The target is a DUF6933 domain-containing protein from Thermodesulfobacteriota.

Target sequence: MHFHLSGNAASDLKIVRFEDFSGSADAFRQHWYVHRVTMQRRKHVIVMEESTRYALLFCRVTQPFFKNFPEFFADTLWRHIVSLCAVPTARFGSIQAMTTDMCSENIYHKGLNRSVQAHIRDSFLTLECYLLHEPPINLARQEDVFQMNIRINETPRTRYGEKNYIWSLREFQRLWCEHLGVAAVRG

Starting minibinder: MSRRTARTMRRAAGDDFDELLELLDRVIRAPDSEDIEHLHFYVVFLLASRAAEMAGTGPGEYNR

Here is the predicted structure of the unmutated complex.
């Protein structure tokens, strides 16, 4: 997996060496931007995929999270995939193994895509806004973090030079459902 | 309704399974399609988390 780090994320991950080139010919490598903020004396992390602008939200993180970041990222990613794509429960183990394998070898980069960084900043502002106006949210509960994460990904995004909005949740569904050969989960 | 399946899952999961059953009851009663879609995502996320916990796979919770 390719991880593009902010200064704060690189500090917490203790990454001091960055790869300049990541141009592997390997199929289906993703590029994720990792940013960390502090809100009310707690650290929160957003990891946003470059093409879909889909965000993964990690709240109230501590040093054990950063020490094992690829494992926690892979664990959250597969659970989002099976939540949004109509994957039979018999395939859950293979999907978990897939994201674990994708995160077994990682390449770390300096975060240089300002458009992704702007969307991450907007996502943190959305989180802060919901915390002020939705008092039953408990960010210590993974289930509440997931519901907040879905709301963040329903925010339409714009890219430079594009007239159409990016619908991050639907782009993520399309990407993964096509890759897995399954239908999207629909209400 | 599969009552035998619900009882089996309840014995395996305890209090968290009772919470899951309450959410499923809300899906049946909530006609709003947007609320139903979000609840469906949420239910599957809980099932995936339970499957990993019962299998003893994955890193567990990151903020414990």
């Amino acid at each position: 997996m390719h991880f593009h780090l902010s200064g704060n994320a690189a500090s917490d991950l203790k990454i001091v060496r960055f790869e300049d080139f990541s141009g592997s010919a390997d199929a289906f490598r993703q590029h994720w931007y990792v940013h960390r903020v502090t809100m009310q004396r707690r650290k929160h992390v957003i990891v946003m995929e470059e093409s879909t602008r889909y965000a993964l939200l990690f709240c109230r993180v501590t040093q054990p999270f950063f020490k094992n970041f690829p494992e926690f990222f892979a664990d959250t990613l597969w659970r989002h995939i099976v939540s949004l794509c109509a994957v039979p429960t018999a395939r859950f183990g293979s999907i978990q193994a897939m994201t674990t394998d994708m995160c077994s070898e990682n390449i770390y980069h300096k975060g240089l895509n300002r458009s992704v960084q702007a969307h991450i900043r907007d996502s943190f502002l959305t989180l802060e806004c919901y915390l002020l106006h939705e008092p039953p949210i408990n960010l210590a509960r993974q289930e509440d973090v997931f519901q907040m994460n879905i709301r963040i990904n329903e925010t339409p995004r714009t890219r430079y030079g594009e007239k159409n909005y990016i619908w991050s949740l639907r782009e993520f569904q399309r990407l993964w459902c096509e890759h897995l050969g399954v239908a999207a989960v629909r209400g | 309704m599969s009552r035998r399946t619900a009882r089996t899952m309840r014995r395996a999961a305890g209090d968290d399974f009772d919470e899951l059953l309450e959410l499923l009851d809300r899906v049946i009663r909530a006609p709003d399609s947007e609320d139903i879609e979000h609840l469906h995502f949420y239910v599957v996320f809980l099932l995936a988390s339970r499957a990993a916990e019962m299998a003893g796979t994955g890193p567990g919770e990151y903020n414990r």

Every structure and every effect on binding described here comes from computation, with no experiment behind it.

The first design, F41M + A52E, is predicted to bind more weakly than the start. Phe41, on the binder's third helix, sits among the target's Leu84, Phe146, Ile150, Leu169 and Val185, whereas methionine keeps only Phe146. The new Glu52 hydrogen-bonds to target Trp78 and Gln96 and forms a salt bridge with Arg79, but also approaches the like-charged Asp75. A poorly filled hydrophobic pocket is a plausible cause, though the paired mutations leave the blame uncertain. The start remains the working design.

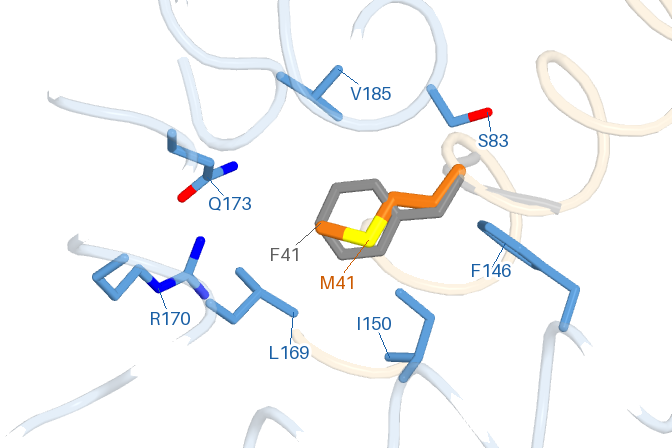
F41M, with the old side chain in gray, the new one in orange and target residues, including Phe146, Ile150 and Leu169, in blue. Only one of the repeated predictions is pictured each time, with dashes for its possible hydrogen bonds; the discussion ignores those that don't recur across predictions.

Y42R + A48W ranks far lower, and the binder can no longer be placed reliably. In the working design, binder Tyr42 lies against target Glu143 and Gln147, while binder Ala48 tucks against Trp78, Arg79 and Phe92. Tryptophan may be too large for that space, and arginine removes an aromatic surface. Either could be responsible.

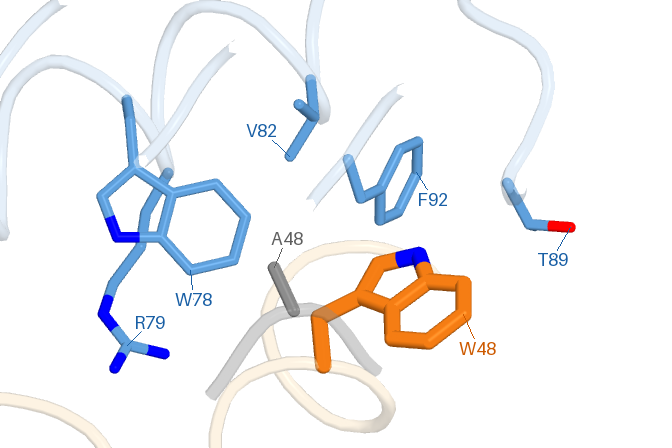
A48W beside target Trp78, Arg79 and Phe92.

F45W is predicted to be neutral. Like phenylalanine, the binder's tryptophan touches target Arg79 and Phe146 and makes a backbone hydrogen bond to Ser83. The larger ring also reaches Gln142 and Glu143, while binder Leu46 loses Glu143. There seems to be room for a bigger aromatic but no net reward, and Phe45 stays.

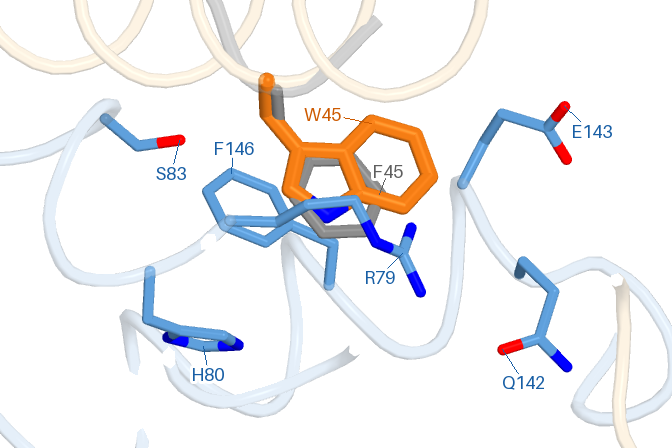
F45W with target Arg79, Gln142, Glu143 and Phe146.

I36R is predicted to stabilize the complex. Binder Ile36 has no consistent target partner, and arginine only grazes the target's terminal Gly187. Elsewhere, binder Arg26 gains a salt bridge to target Glu143, and binder His38 and Phe41 gain backbone hydrogen bonds to Gln147 and Ser83, respectively, although some packing is lost. A charged side chain may suit this peripheral position better than a hydrophobic one, but its direct contact explains little. This becomes the working design.

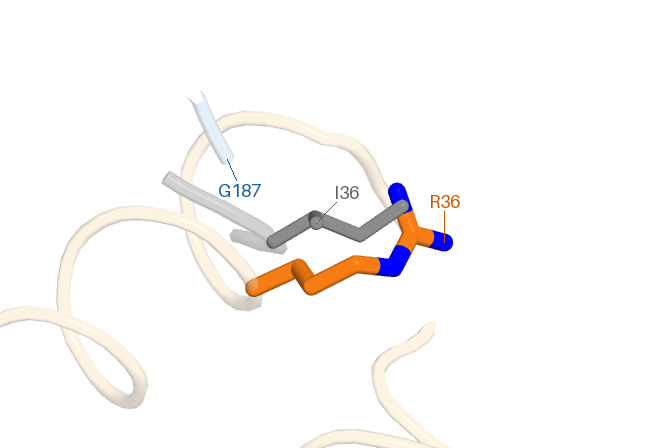
I36R near target Gly187.

For Y62M, the predicted effect is negative. Tyr62, in the binder's C-terminal loop, nestles among target Phe58, Val61, Phe65 and Phe72 and hydrogen-bonds to the backbone of Cys59. Methionine holds none of these contacts. Nearby, binder Thr57 lets go of target Gln96, and binder Pro59 of Glu71 and Phe72, while the third helix gains contact with target Phe92. The tyrosine appears to anchor the loop, offering both a ring for packing and a polar tip.

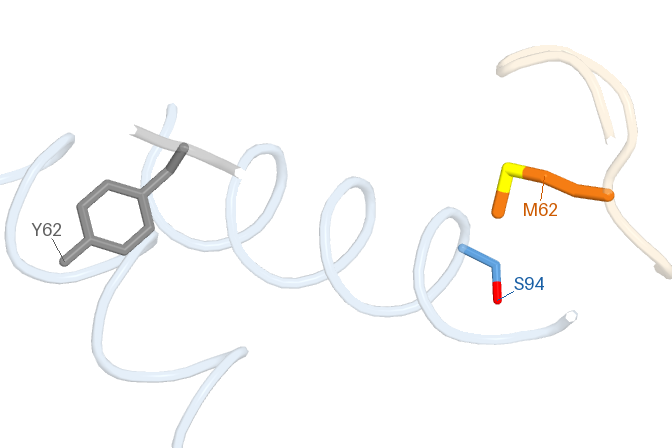
Y62M with target Ser94, the old binder overlaid on the new pose.

S49N + G60S is predicted to be deleterious. Binder Asn49 turns a faint contact with target Arg79 into a hydrogen bond, and binder Ser60 only brushes Phe72. Meanwhile, the links from binder Arg26 to Glu143 and from binder His38 to Gln147 disappear. The loop may prefer glycine's flexibility, or asparagine may nudge the helix. In either case, a new hydrogen bond does not guarantee a gain.

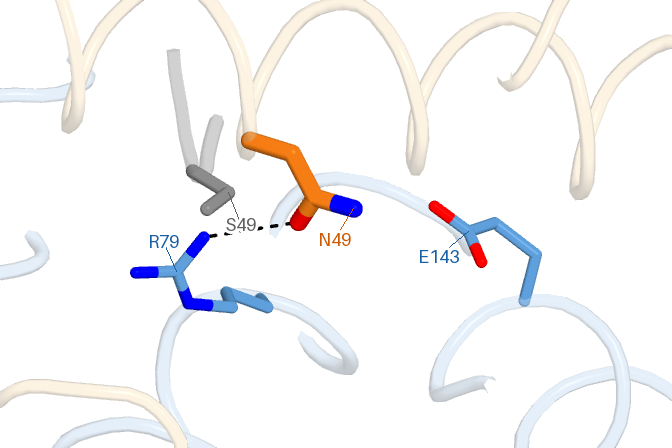
S49N with target Arg79 and Glu143.

With P59I, the ranking hardly moves. Isoleucine rests on the same target residues as proline: Glu71, Phe72 and Asp75. This loop position apparently accepts another nonpolar side chain without needing proline's rigidity. The working design keeps Pro59.

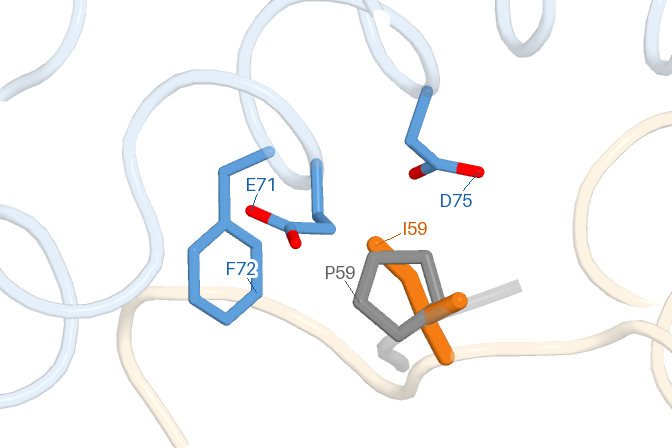
P59I against target Glu71, Phe72 and Asp75.

E37L + E61Y is predicted to bind about as tightly as the working design. Binder Leu37 removes a negative charge near target Glu154 and lies along Val185, Arg186 and Gly187, but gives up a hydrogen bond to the Gly187 backbone. Binder Tyr61 exchanges a salt bridge with target Arg79 for contact with Gln142. These trades of polar interactions for packing may cancel, and neither mutation is kept.

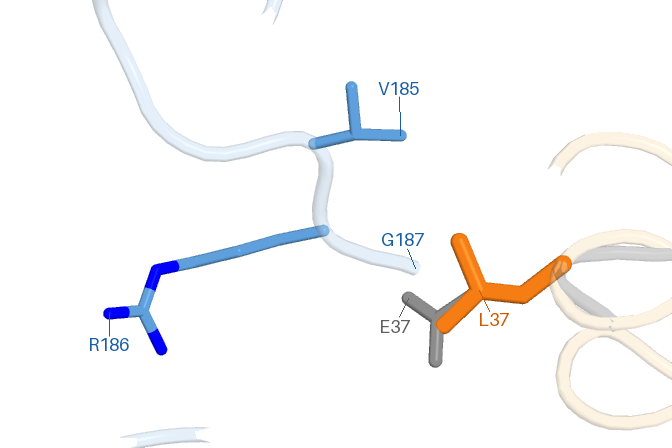
E37L alongside target Val185, Arg186 and Gly187.

The predicted effect of E61D is negligible. The shorter aspartate loses the salt bridge to target Arg79 and just skims Phe72, which suggests that this bridge contributes little. Exposed charge pairs often do, because water competes for both partners. The binder retains Glu61.

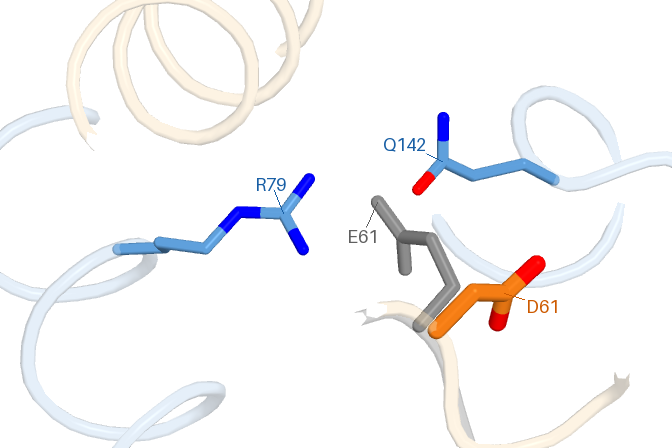
E61D with target Arg79 and Gln142.

G60A + Y62E is predicted to destabilize the complex. Neither new residue holds a lasting contact with the target, and binder Thr57 and Pro59 lose the same partners as with Y62M. A charged glutamate is a poor match for the phenylalanine-lined pocket. The resemblance to Y62M points to the missing tyrosine, although Ala60 may contribute.

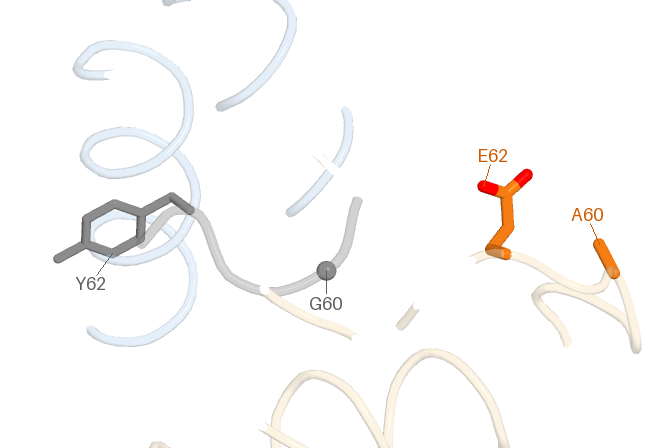
G60A + Y62E, with the old binder superimposed on the new pose.

F45L is predicted to bind far more weakly. In the working design, binder Phe45 spans target Arg79, His80, Gln142 and Phe146, with backbone hydrogen bonds to Arg79 and Ser83. Leucine retains only the packing against Arg79 and Phe146. Binder Ser49 gains a hydrogen bond to Arg79, while binder Glu61 loses its salt bridge. Since tryptophan was tolerated earlier, the site seems to need a broad aromatic face, beyond hydrophobicity alone.

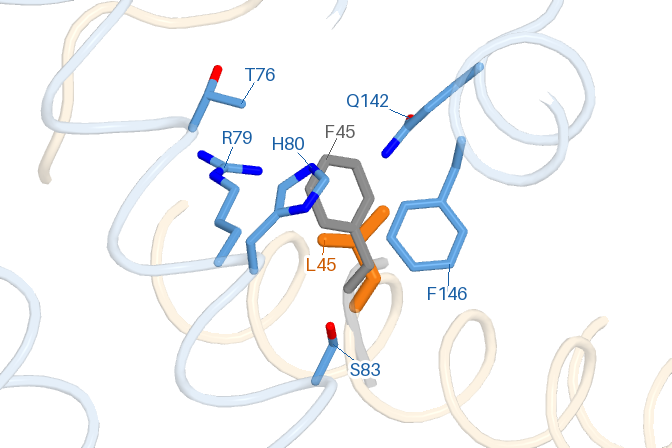
F45L among target Arg79, His80, Ser83, Gln142 and Phe146.

R36K + Y42F ranks far higher and becomes the working design. Binder Lys36, like arginine, only grazes target Gly187. Binder Phe42 keeps tyrosine's contacts with target Glu143 and Phe146 and touches Gln147 in place of Gln142. Binder Phe41 regains target Leu169 and binder Asp32 meets Gly187, though the Arg26 salt bridge and some other contacts go. Dropping the hydroxyl may let the ring settle without the cost of stripping water from a polar group. Still, these modest shifts do not fully explain so large a gain, and neither mutation is tested alone.

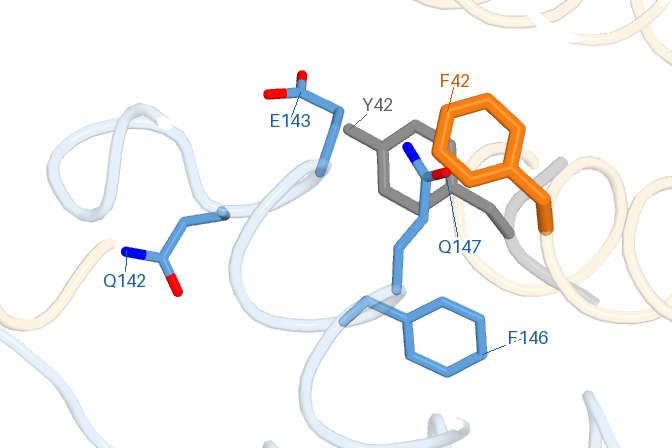
Y42F with target Gln142, Glu143, Phe146 and Gln147.

E61Y, now on its own, is predicted to be neutral. Glutamate and tyrosine both lean on target Gln142, so the ring finds no new partner. Together with the aspartate result, this marks binder position 61 as tolerant, and the working design is unchanged.

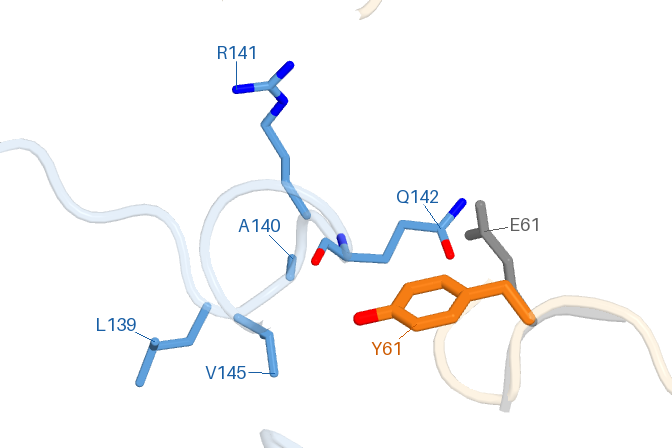
E61Y near target Ala140, Arg141 and Gln142.

T57S ranks level with the working design and is not adopted. Serine preserves the hydrogen bond to target Gln96, so threonine's methyl group appears dispensable. Binder Phe41 loses its backbone hydrogen bond to target Ser83 at no evident cost.

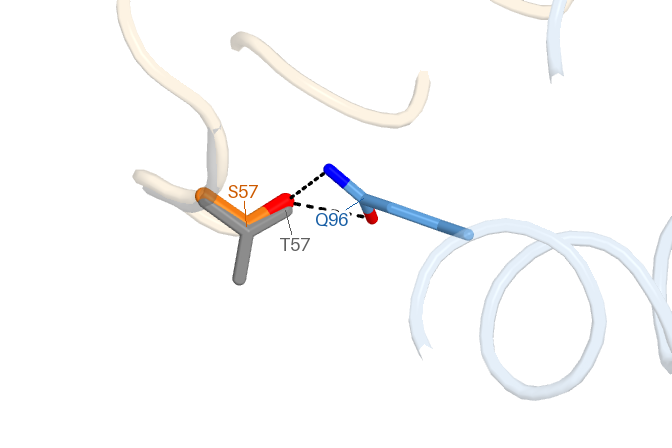
T57S beside target Gln96.

D32E + E34W leaves predicted binding essentially unchanged. Binder Glu32 touches target Gly187 just as aspartate does. Binder Trp34 removes a like charge near target Glu154 but makes only glancing contact with it and Arg151. The repulsion may be mild to begin with, and the large ring finds little to hold. Neither mutation is carried forward.

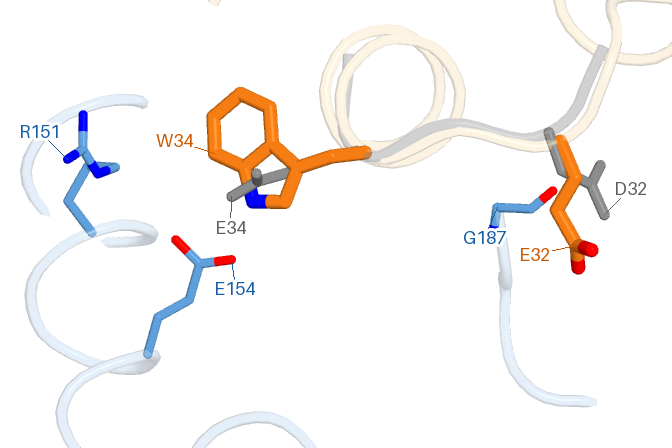
D32E + E34W with target Arg151, Glu154 and Gly187.

A52E alone has no appreciable predicted effect. Where the binder's alanine scarcely reaches target Trp78 and Gln96, glutamate hydrogen-bonds to both, but its closeness to target Asp75 may offset that gain. This makes F41M the likelier cause of the first design's drop, although the surrounding sequence now differs.

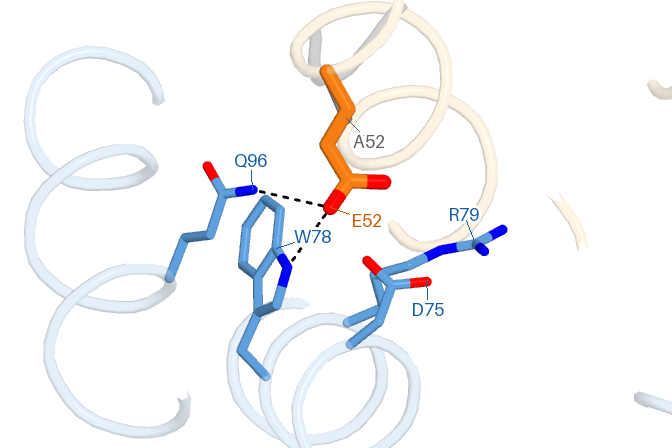
A52E among target Asp75, Trp78, Arg79 and Gln96.

The best design overall carries I36K + Y42F relative to the start, and is predicted to bind far more tightly than the starting binder.

Final sequence: MSRRTARTMRRAAGDDFDELLELLDRVIRAPDSEDKEHLHFFVVFLLASRAAEMAGTGPGEYNR

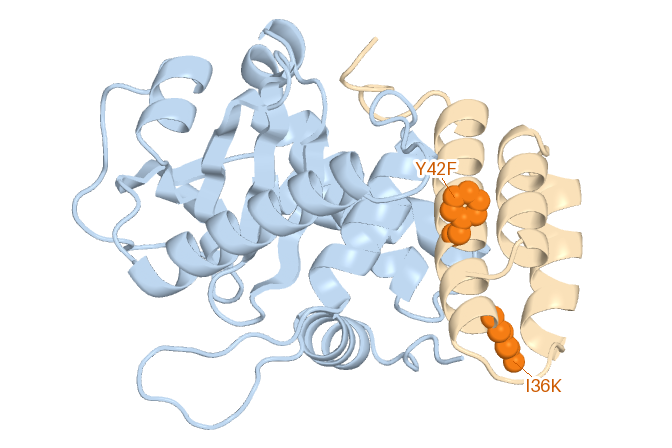
The final complex, with the target in pale blue, the binder in pale orange and the side chains that differ from the start as orange spheres.

For this target, the predictions favor a helix that presents a cluster of aromatic rings around target Phe146. Binder Phe41 fills the hydrophobic pocket that includes Leu84, Ile150 and Leu169. Binder position 45 accepts phenylalanine or tryptophan between target Arg79 and Phe146. Phenylalanine at binder position 42, paired with lysine at the peripheral position 36, is the best combination tried. A second anchor comes from the binder's loop, where Tyr62 sits among target Phe58, Phe65 and Phe72 and bonds to the Cys59 backbone.

The predictions argue against replacing these rings with aliphatic or charged side chains. More tentatively, because the evidence comes from paired mutations, they favor keeping the binder's small Ala48, Ser49 and Gly60. Binder positions 32, 34, 37, 52, 57, 59 and 61 tolerate the substitutions tried, but extra hydrogen bonds or bulk there bring no predicted gain.